A phenylalanine sits at the end of a helix in the target, a bacterial 4-oxalocrotonate tautomerase-like domain-containing protein, offering its ring beside an open strand edge. An 80-residue minibinder pairs its third strand with that edge and lays its helix alongside. Every structure and outcome here is a computed prediction, with nothing measured at the bench.

Target sequence: MPHVNIKYFPVPLSGEQEAALVATLTEAVQNAFGCDGGIVSIALEPVPADEWDPRVYQPEIVERAHLLRKTPNY

Starting binder: QNNFSEMELQRVEDENGKPVWIASAGGIFLIKLYYDFPDSDANEYSDEQEALIEKAMIELFSIASKVLFPAYEKLLKALQ

Backbone model:
């Protein structure tokens, strides 16, 4: 049940390029963890440049890092 | 213009406290990997388990870079 999500600047990819990317990413996960490819999921999510900061950078990098800094000191 | 070859790797937690590994390339793409080792507590992964995750993220980053960076460069050139 490994899951890989890739958010990316919306460069044009052909259907063949996308399929090859997904297949290669799936194989890498299988090889790294010794799992069946049928339980690997890959999501490719294009995100426009003007949405990158509020949709990707702030929530995934800044907000999550800030939460980790706030974990309790006990 | 960019440092797209440099990977920034982070370990963070999702809303359930499970680890998520994130690798990013300066506004071009961001990869999130969700994985739990079947017989381990996610908060106490061994050095070997963490090395496997890091190796996987490096490989995933390399694969994505080989597709997404050339496509991005080609798009930038077309806009000039």
């Amino acid at each position: 049940m490994p899951h890989v999500n890739i958010k990316y600047f919306p460069v044009p990819l052909s259907g063949e390029q996308e399929a090859a990317l997904v297949a290669t990413l799936t194989e890498a996960v299988q090889n790294a963890f010794g799992c069946d490819g049928g339980i690997v999921s890959i999501a490719l999510e294009p995100v426009p440049a003007d949405e990158w900061d509020p949709r990707v950078y702030q929530p995934e990098i800044v907000e999550r890092a800030h939460l980790l800094r706030k974990t309790p000191n006990y | 213009q960019n440092n797209f070859s440099e990977m920034e790797l982070q370990r963070v937690e999702d809303e359930n406290g499970k680890p998520v590994w994130i690798a990013s390339a300066g506004g071009i793409f961001l990869i999130k990997l969700y994985y739990d080792f079947p017989d381990s507590d996610a908060n106490e992964y061994s050095d070997e388990q963490e090395a496997l995750i890091e190796k996987a993220m490096i490989e995933l980053f390399s694969i994505a870079s080989k597709v997404l960076f050339p496509a991005y460069e080609k798009l930038l050139k077309a806009l000039q």

Each round mutates the working design, the best binder so far.

## Round 1

Problem: What do Gln10Tyr, Ile31Tyr and Tyr34Thr in the strands do alongside Ile53Trp in the helix?

Solution: The variant comes out far behind in the prediction, with no reliable placement. Ile31 originally rests against target Ile6, and Tyr34 against target His3. Reshaping both may disturb the strand pairing, though no mutation is tested alone.

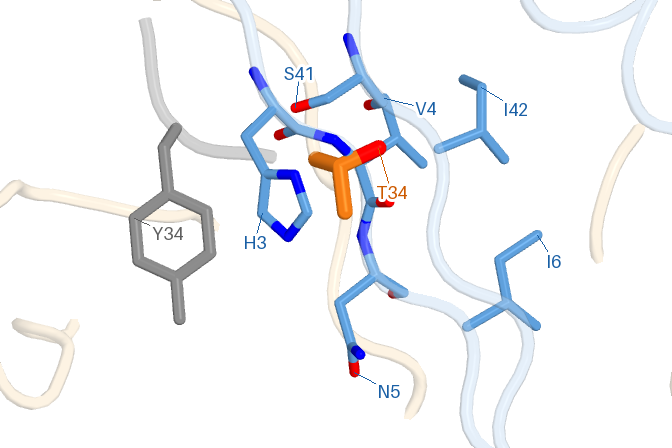
Tyr34Thr overlaid on the earlier pose near target His3, with the old side chain gray, the new orange and target residues blue. Here and below, any dashes link polar atoms that lie close in one sampled model; a bond that most other predictions lack is treated as absent in the text.

## Round 2

Problem: How do Tyr34His, Tyr35Trp, Ile53Phe and Leu60Ile fare?

Solution: They come out about level and are not kept. His34 preserves the backbone hydrogen bond to target His3, Trp35 and Phe53 still meet target Phe33, and Ile60 stays against target Leu25 and Val29. Similar chemistry seems to do a similar job.

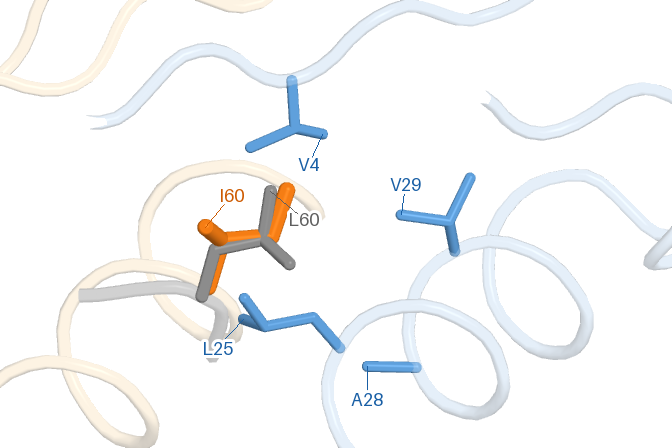
Leu60Ile beside target Val4, Leu25 and Val29.

## Round 3

Problem: What follows from Ile28Leu, Phe29Ala and Ile31Met in the pairing strand, plus Leu60Phe?

Solution: The prediction puts this variant far behind and cannot dock it convincingly. Alanine removes the ring that lay against target Tyr8, while Phe60 may crowd the target helix where leucine fitted.

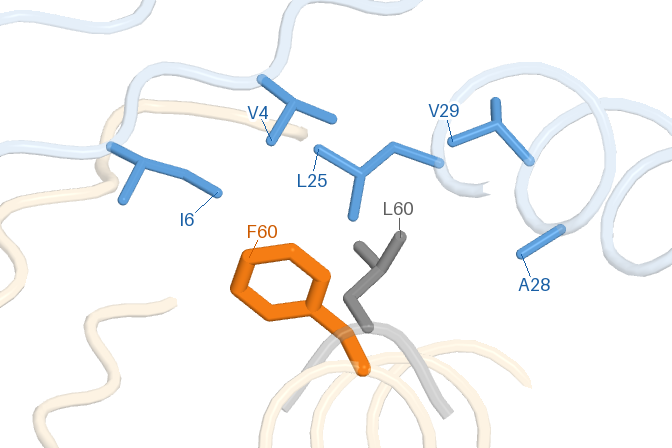
Leu60Phe overlaid on the earlier pose near target Leu25 and Val29.

## Round 4

Problem: Where do Glu15Ile, Ile31Asn, Ile53Leu and Ala64Leu leave the binder?

Solution: Far behind in the prediction, without a dependable pose. Polar asparagine is probably a poor partner for target Ile6, and Leu64 adds bulk where alanine only grazed target Ile6 and Leu21.

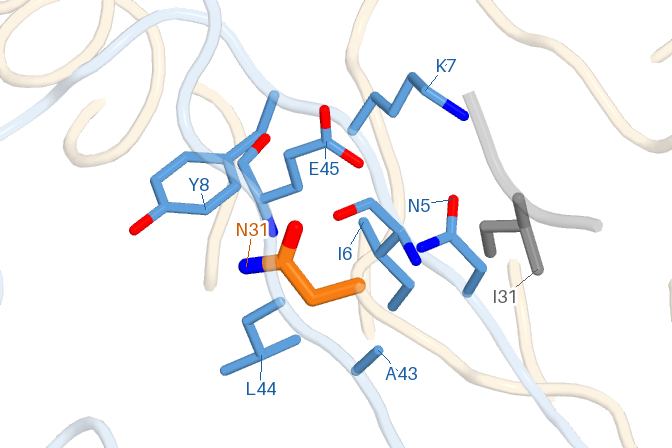
Ile31Asn overlaid on the earlier pose near target Ile6 and Tyr8.

## Round 5

Problem: What happens when Ile31Asn comes with Gln10Phe, Gly27Ile and Ala71Tyr instead?

Solution: The combination comes out behind. Asn31 leaves target Ile6 to hydrogen-bond with target Asn5 and Glu60, and the strand slips: binder residues 27 and 29 take over the backbone bonds of 28 and 30. A new hydrogen bond from Tyr71 to target Gln17 apparently cannot compensate.

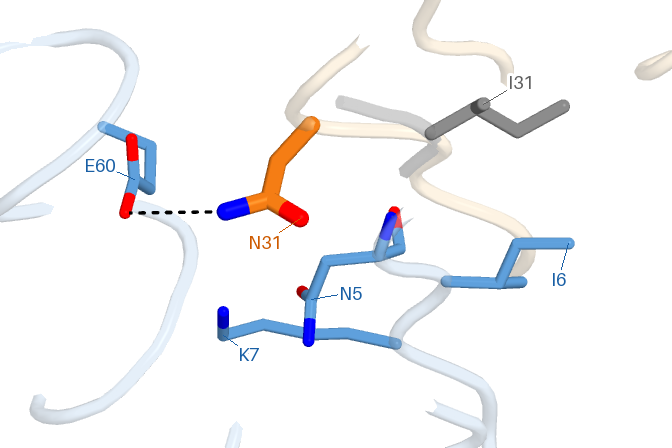
Ile31Asn near target Asn5, Ile6 and Glu60, with the old binder overlaid on the new pose.

## Round 6

Problem: How does the binder respond to Glu8Ile, the loop mutations Tyr35Pro and Phe37Tyr, and Leu68Phe in the helix?

Solution: It comes out ahead in the prediction and becomes the working design. Binder Leu68 leaned on target Tyr8; phenylalanine also reaches target Ile6, Val11, Leu13 and Leu21. Filling that hydrophobic hollow is a plausible reason, although Tyr37 also gains a backbone bond to target Met1. Pro35 keeps contact with target Phe33, and Ile8 has no steady partner.

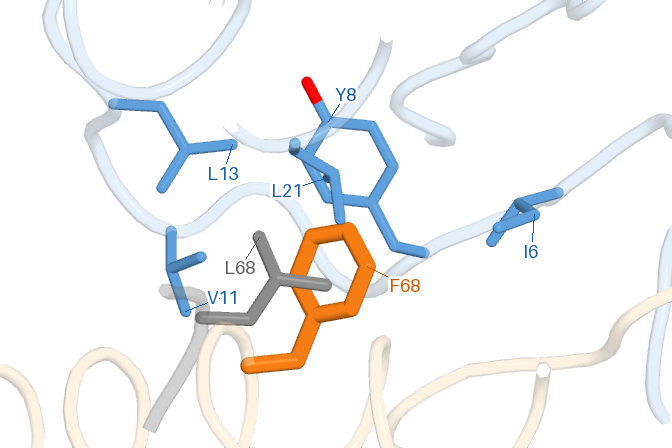
Leu68Phe among target Ile6, Tyr8, Val11, Leu13 and Leu21.

## Round 7

Problem: What comes of Ile8Leu, Ile31Met, Leu60Tyr and the reversal Phe68Leu?

Solution: This set falls behind in the prediction. Leucine at binder position 68 reaches only target Tyr8 and Leu13, suggesting an underfilled hollow. Met31 still meets target Ile6 and Tyr60 still meets the target helix, but either could share the blame.

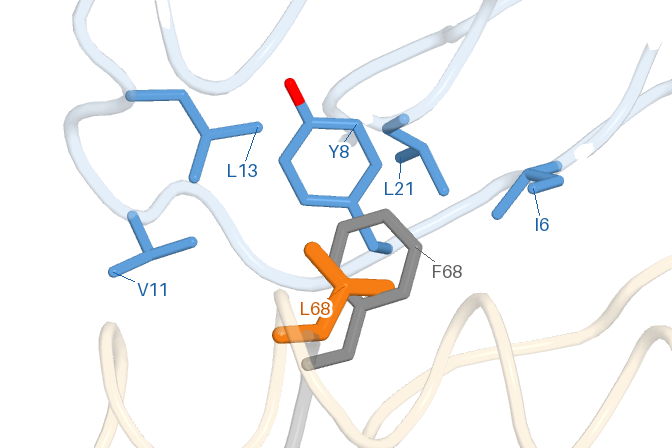
Phe68Leu among target Ile6, Tyr8, Leu13 and Leu21.

## Round 8

Problem: What do Ile8Glu and Pro35Glu do together with Leu52Ile and Ala56Leu in the helix?

Solution: The result is roughly even, so the working design stays. Ala56 only brushed the target helix, whereas leucine covers its Ala28, Val29, Ala32 and Phe33. Binder Ile53 loses target Phe33, however, which may offset the gain.

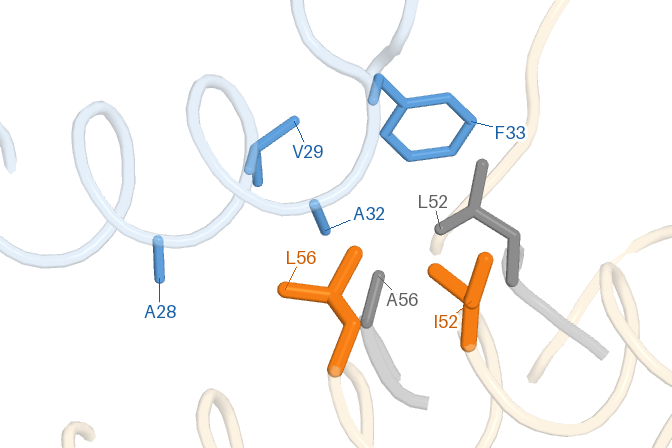
Ala56Leu and Leu52Ile beside target Ala28, Val29, Ala32 and Phe33.

## Round 9

Problem: How do Leu30Lys, Pro38Ala, Asp39Glu and Phe68Leu compare?

Solution: They come out far behind, with no trustworthy complex predicted. Leu30 lay against target Val56, Glu60 and Ile61, and lysine there may be repelled by target Lys7 and Arg64. The binder also gives up its Phe68 ring.

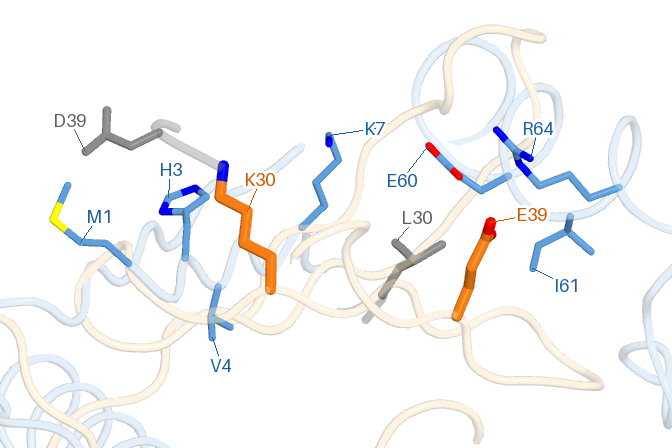
Leu30Lys and Asp39Glu overlaid on the earlier pose near target Met1, Lys7, Glu60 and Arg64.

## Round 10

Problem: What is the effect of Gln1Asp, Gln10Leu, Ala56Leu and Tyr72Phe?

Solution: The prediction places this variant ahead, and all four mutations carry forward. On the first strand, Gln10 scarcely met the target, while leucine nestles against target Ile61, Leu68 and Pro72. Leu56 again covers the target helix, Phe72 retains target Phe9 and Val11, and Asp1 makes no lasting contact. The added nonpolar surface of the two leucines is the likeliest explanation.

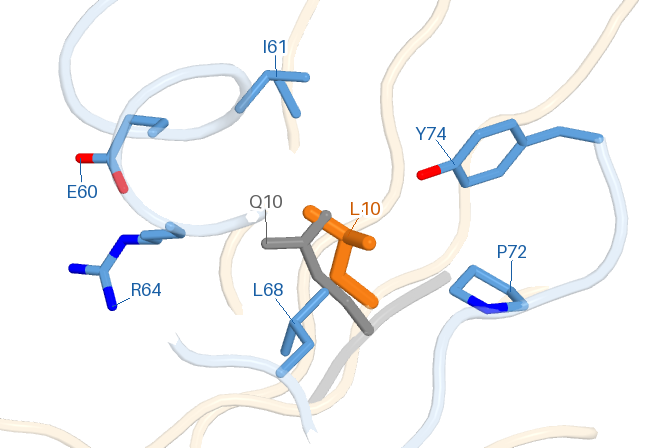
Gln10Leu beside target Ile61, Leu68 and Pro72.

## Round 11

Problem: Where do Leu9His, Gly26Ser, Phe29Trp and Leu56Lys lead?

Solution: The variant lands far behind in the prediction, its position uncertain. Lysine brings a charge to the greasy patch around target Val29 and Phe33 that Leu56 covered. Tryptophan may also fit poorly beside target Tyr8.

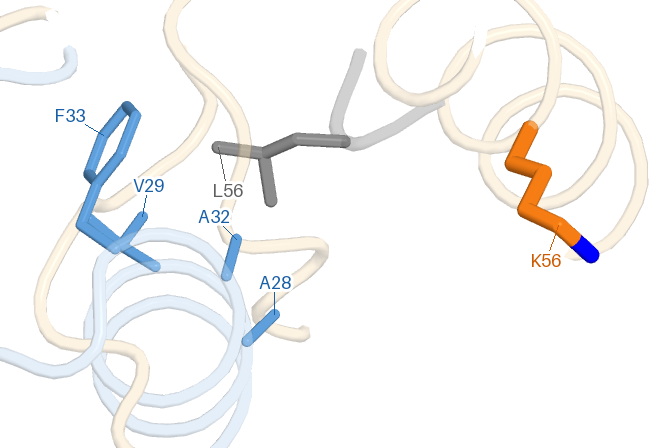
Leu56Lys overlaid on the earlier pose near target Val29 and Phe33.

## Round 12

Problem: What about Ile8Leu, Ser24Phe, Asp36Glu and Phe72Tyr?

Solution: They finish about level and are set aside. Either ring at position 72 meets target Phe9 and Val11, so the hydroxyl seems unimportant. Phe24 gains contact with target Tyr57 and Ile61, while Glu36 loses aspartate's hydrogen bond to the backbone of target Met1.

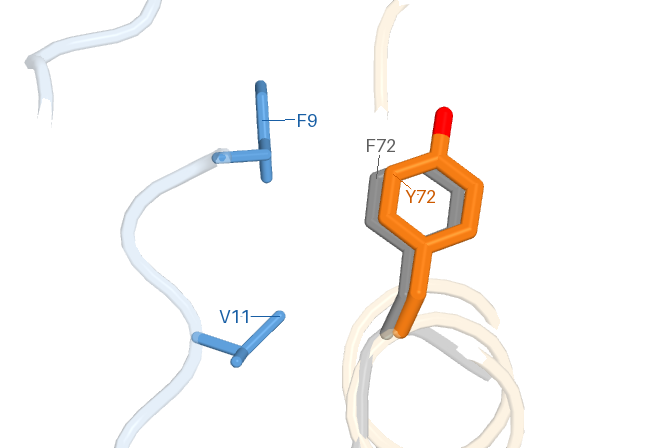
Phe72Tyr beside target Phe9 and Val11.

## Round 13

Problem: How do Ile28Phe and Ile31Leu in the strand combine with Leu56Arg and Ala71Ile in the helix?

Solution: Together they come out behind in the prediction. Of the patch that Leu56 covered, arginine keeps only target Ala32. The other mutated residues retain their partners, which points toward the charged side chain as the main cost.

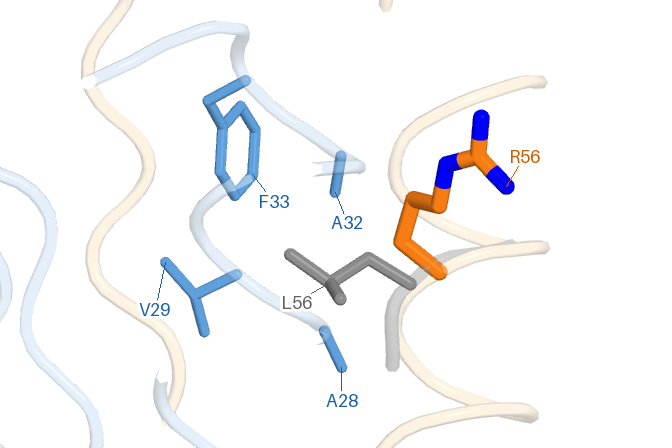
Leu56Arg beside target Ala28, Val29, Ala32 and Phe33.

## Round 14

Problem: What happens with Phe29Trp, Tyr34Ser, Pro35Ala and Tyr37Leu, along the pairing strand and following loop?

Solution: The design drops far behind in the prediction. Ser34 keeps the backbone bond to target His3 but has no ring to lay against it. Trp29 still meets target Tyr8, yet binder Phe68 loses target Leu13, and binder Leu52 loses target Ala32 and Phe33. The larger ring may be nudging the binder's helix.

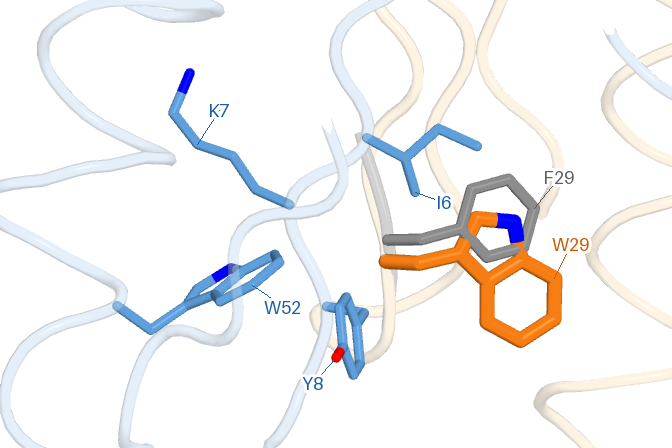
Phe29Trp near target Ile6 and Tyr8.

## Round 15

Problem: What do Ile31Pro, Leu33Ile, Tyr37Leu and Pro38Arg do to the same stretch?

Solution: They come out far behind, in a different predicted pose. Pro31 abandons target Ile6, and residue 38 moves from target Met1 to target His66. Proline lacks a backbone NH and suits strands poorly, so it probably disrupts the pairing.

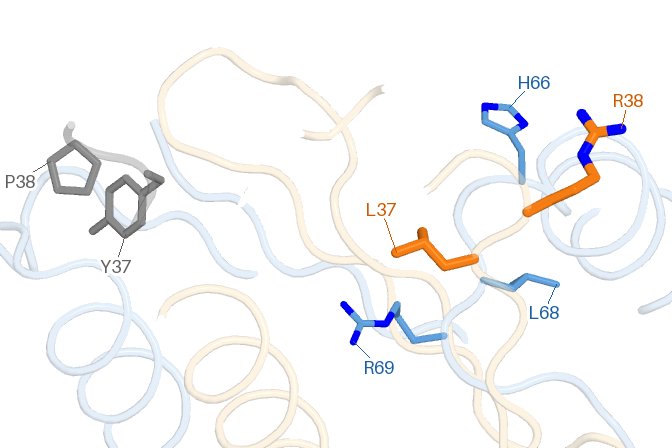
Tyr37Leu and Pro38Arg near target His66, Leu68 and Arg69, with the old binder overlaid on the new pose.

## Round 16

Problem: How do the aromatic mutations Phe29Trp, Pro35Trp, Leu60Tyr and Phe72Trp fare?

Solution: The prediction leaves them far behind. Each keeps its old partners, and Tyr60 even adds a hydrogen bond to the backbone of target Leu25. Binder Glu59 loses target Ala28 and binder Leu75 loses target Val11, but the contacts do not explain so large a drop.

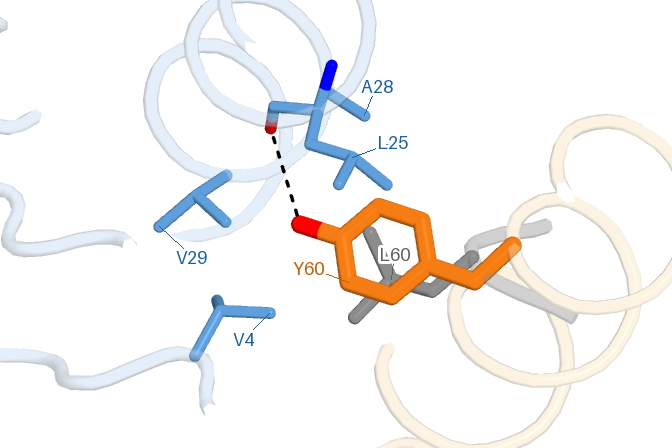
Leu60Tyr beside target Val4, Leu25, Ala28 and Val29.

## Round 17

Problem: What results from Arg11Val, Leu30Tyr, Val67Trp and Phe68Val?

Solution: This variant comes out far behind, with no credible docking predicted. Valine is probably too small for the hollow Phe68 filled. Tyr30 may crowd target Val56 and Ile61, and Trp67 may crowd target Leu21, where smaller side chains sat.

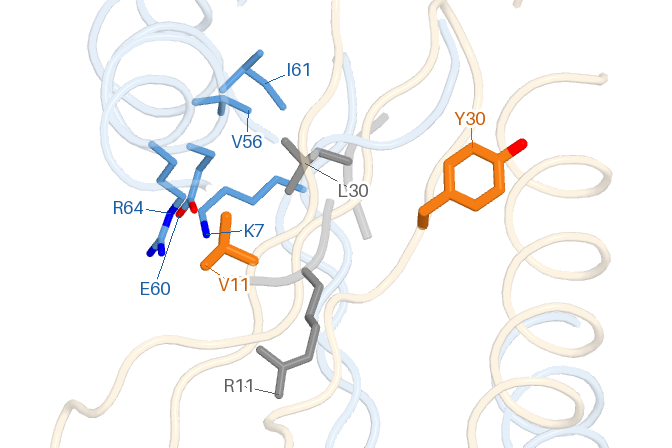
Leu30Tyr and Arg11Val overlaid on the earlier pose near target Val56, Ile61 and Arg64.

## What the target wants

The best design is the one from round 10. It carries Glu8Ile, Tyr35Pro, Phe37Tyr and Leu68Phe from round 6, plus Gln1Asp, Gln10Leu, Ala56Leu and Tyr72Phe.

Final binder: DNNFSEMILLRVEDENGKPVWIASAGGIFLIKLYPDYPDSDANEYSDEQEALIEKLMIELFSIASKVFFPAFEKLLKALQ

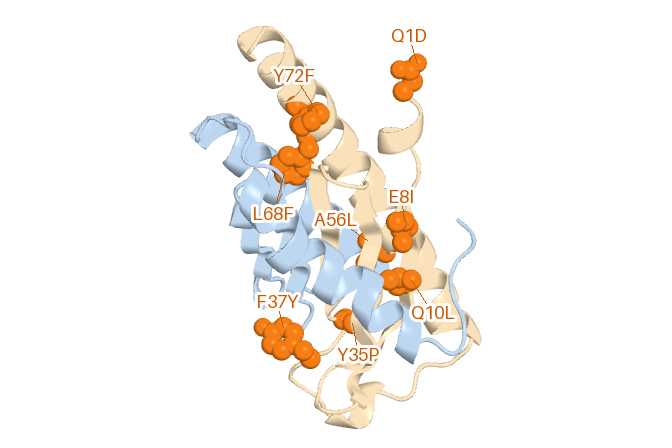
The final complex, with the target pale blue, the binder pale orange and side chains that differ from the start as orange spheres.

Because mutations always come in groups, preferences at single positions are inferences. The predictions favor an intact binder strand whose residues 28, 30, 32 and 34 bond to the backbone of target Phe9, Lys7, Asn5 and His3. Along it they favor Phe29, Leu30, Ile31 and a ring at 34, with Lys32 forming a salt bridge to target Glu60.

Around that strand, they favor nonpolar side chains of matching size. Binder Phe68 fills the hollow between target Tyr8 and Leu21, Leu56 covers the patch beside target Phe33, and Leu10 meets target Ile61 and Pro72. Leucine or isoleucine serves at binder position 60, and phenylalanine or tyrosine at 72.

The predictions disfavor positive charges at 30 and 56, smaller residues at 68, aromatic rings at 60, and alanine or tryptophan at 29. Every variant that replaces Ile31 comes out behind, even when the replacement is as similar as leucine.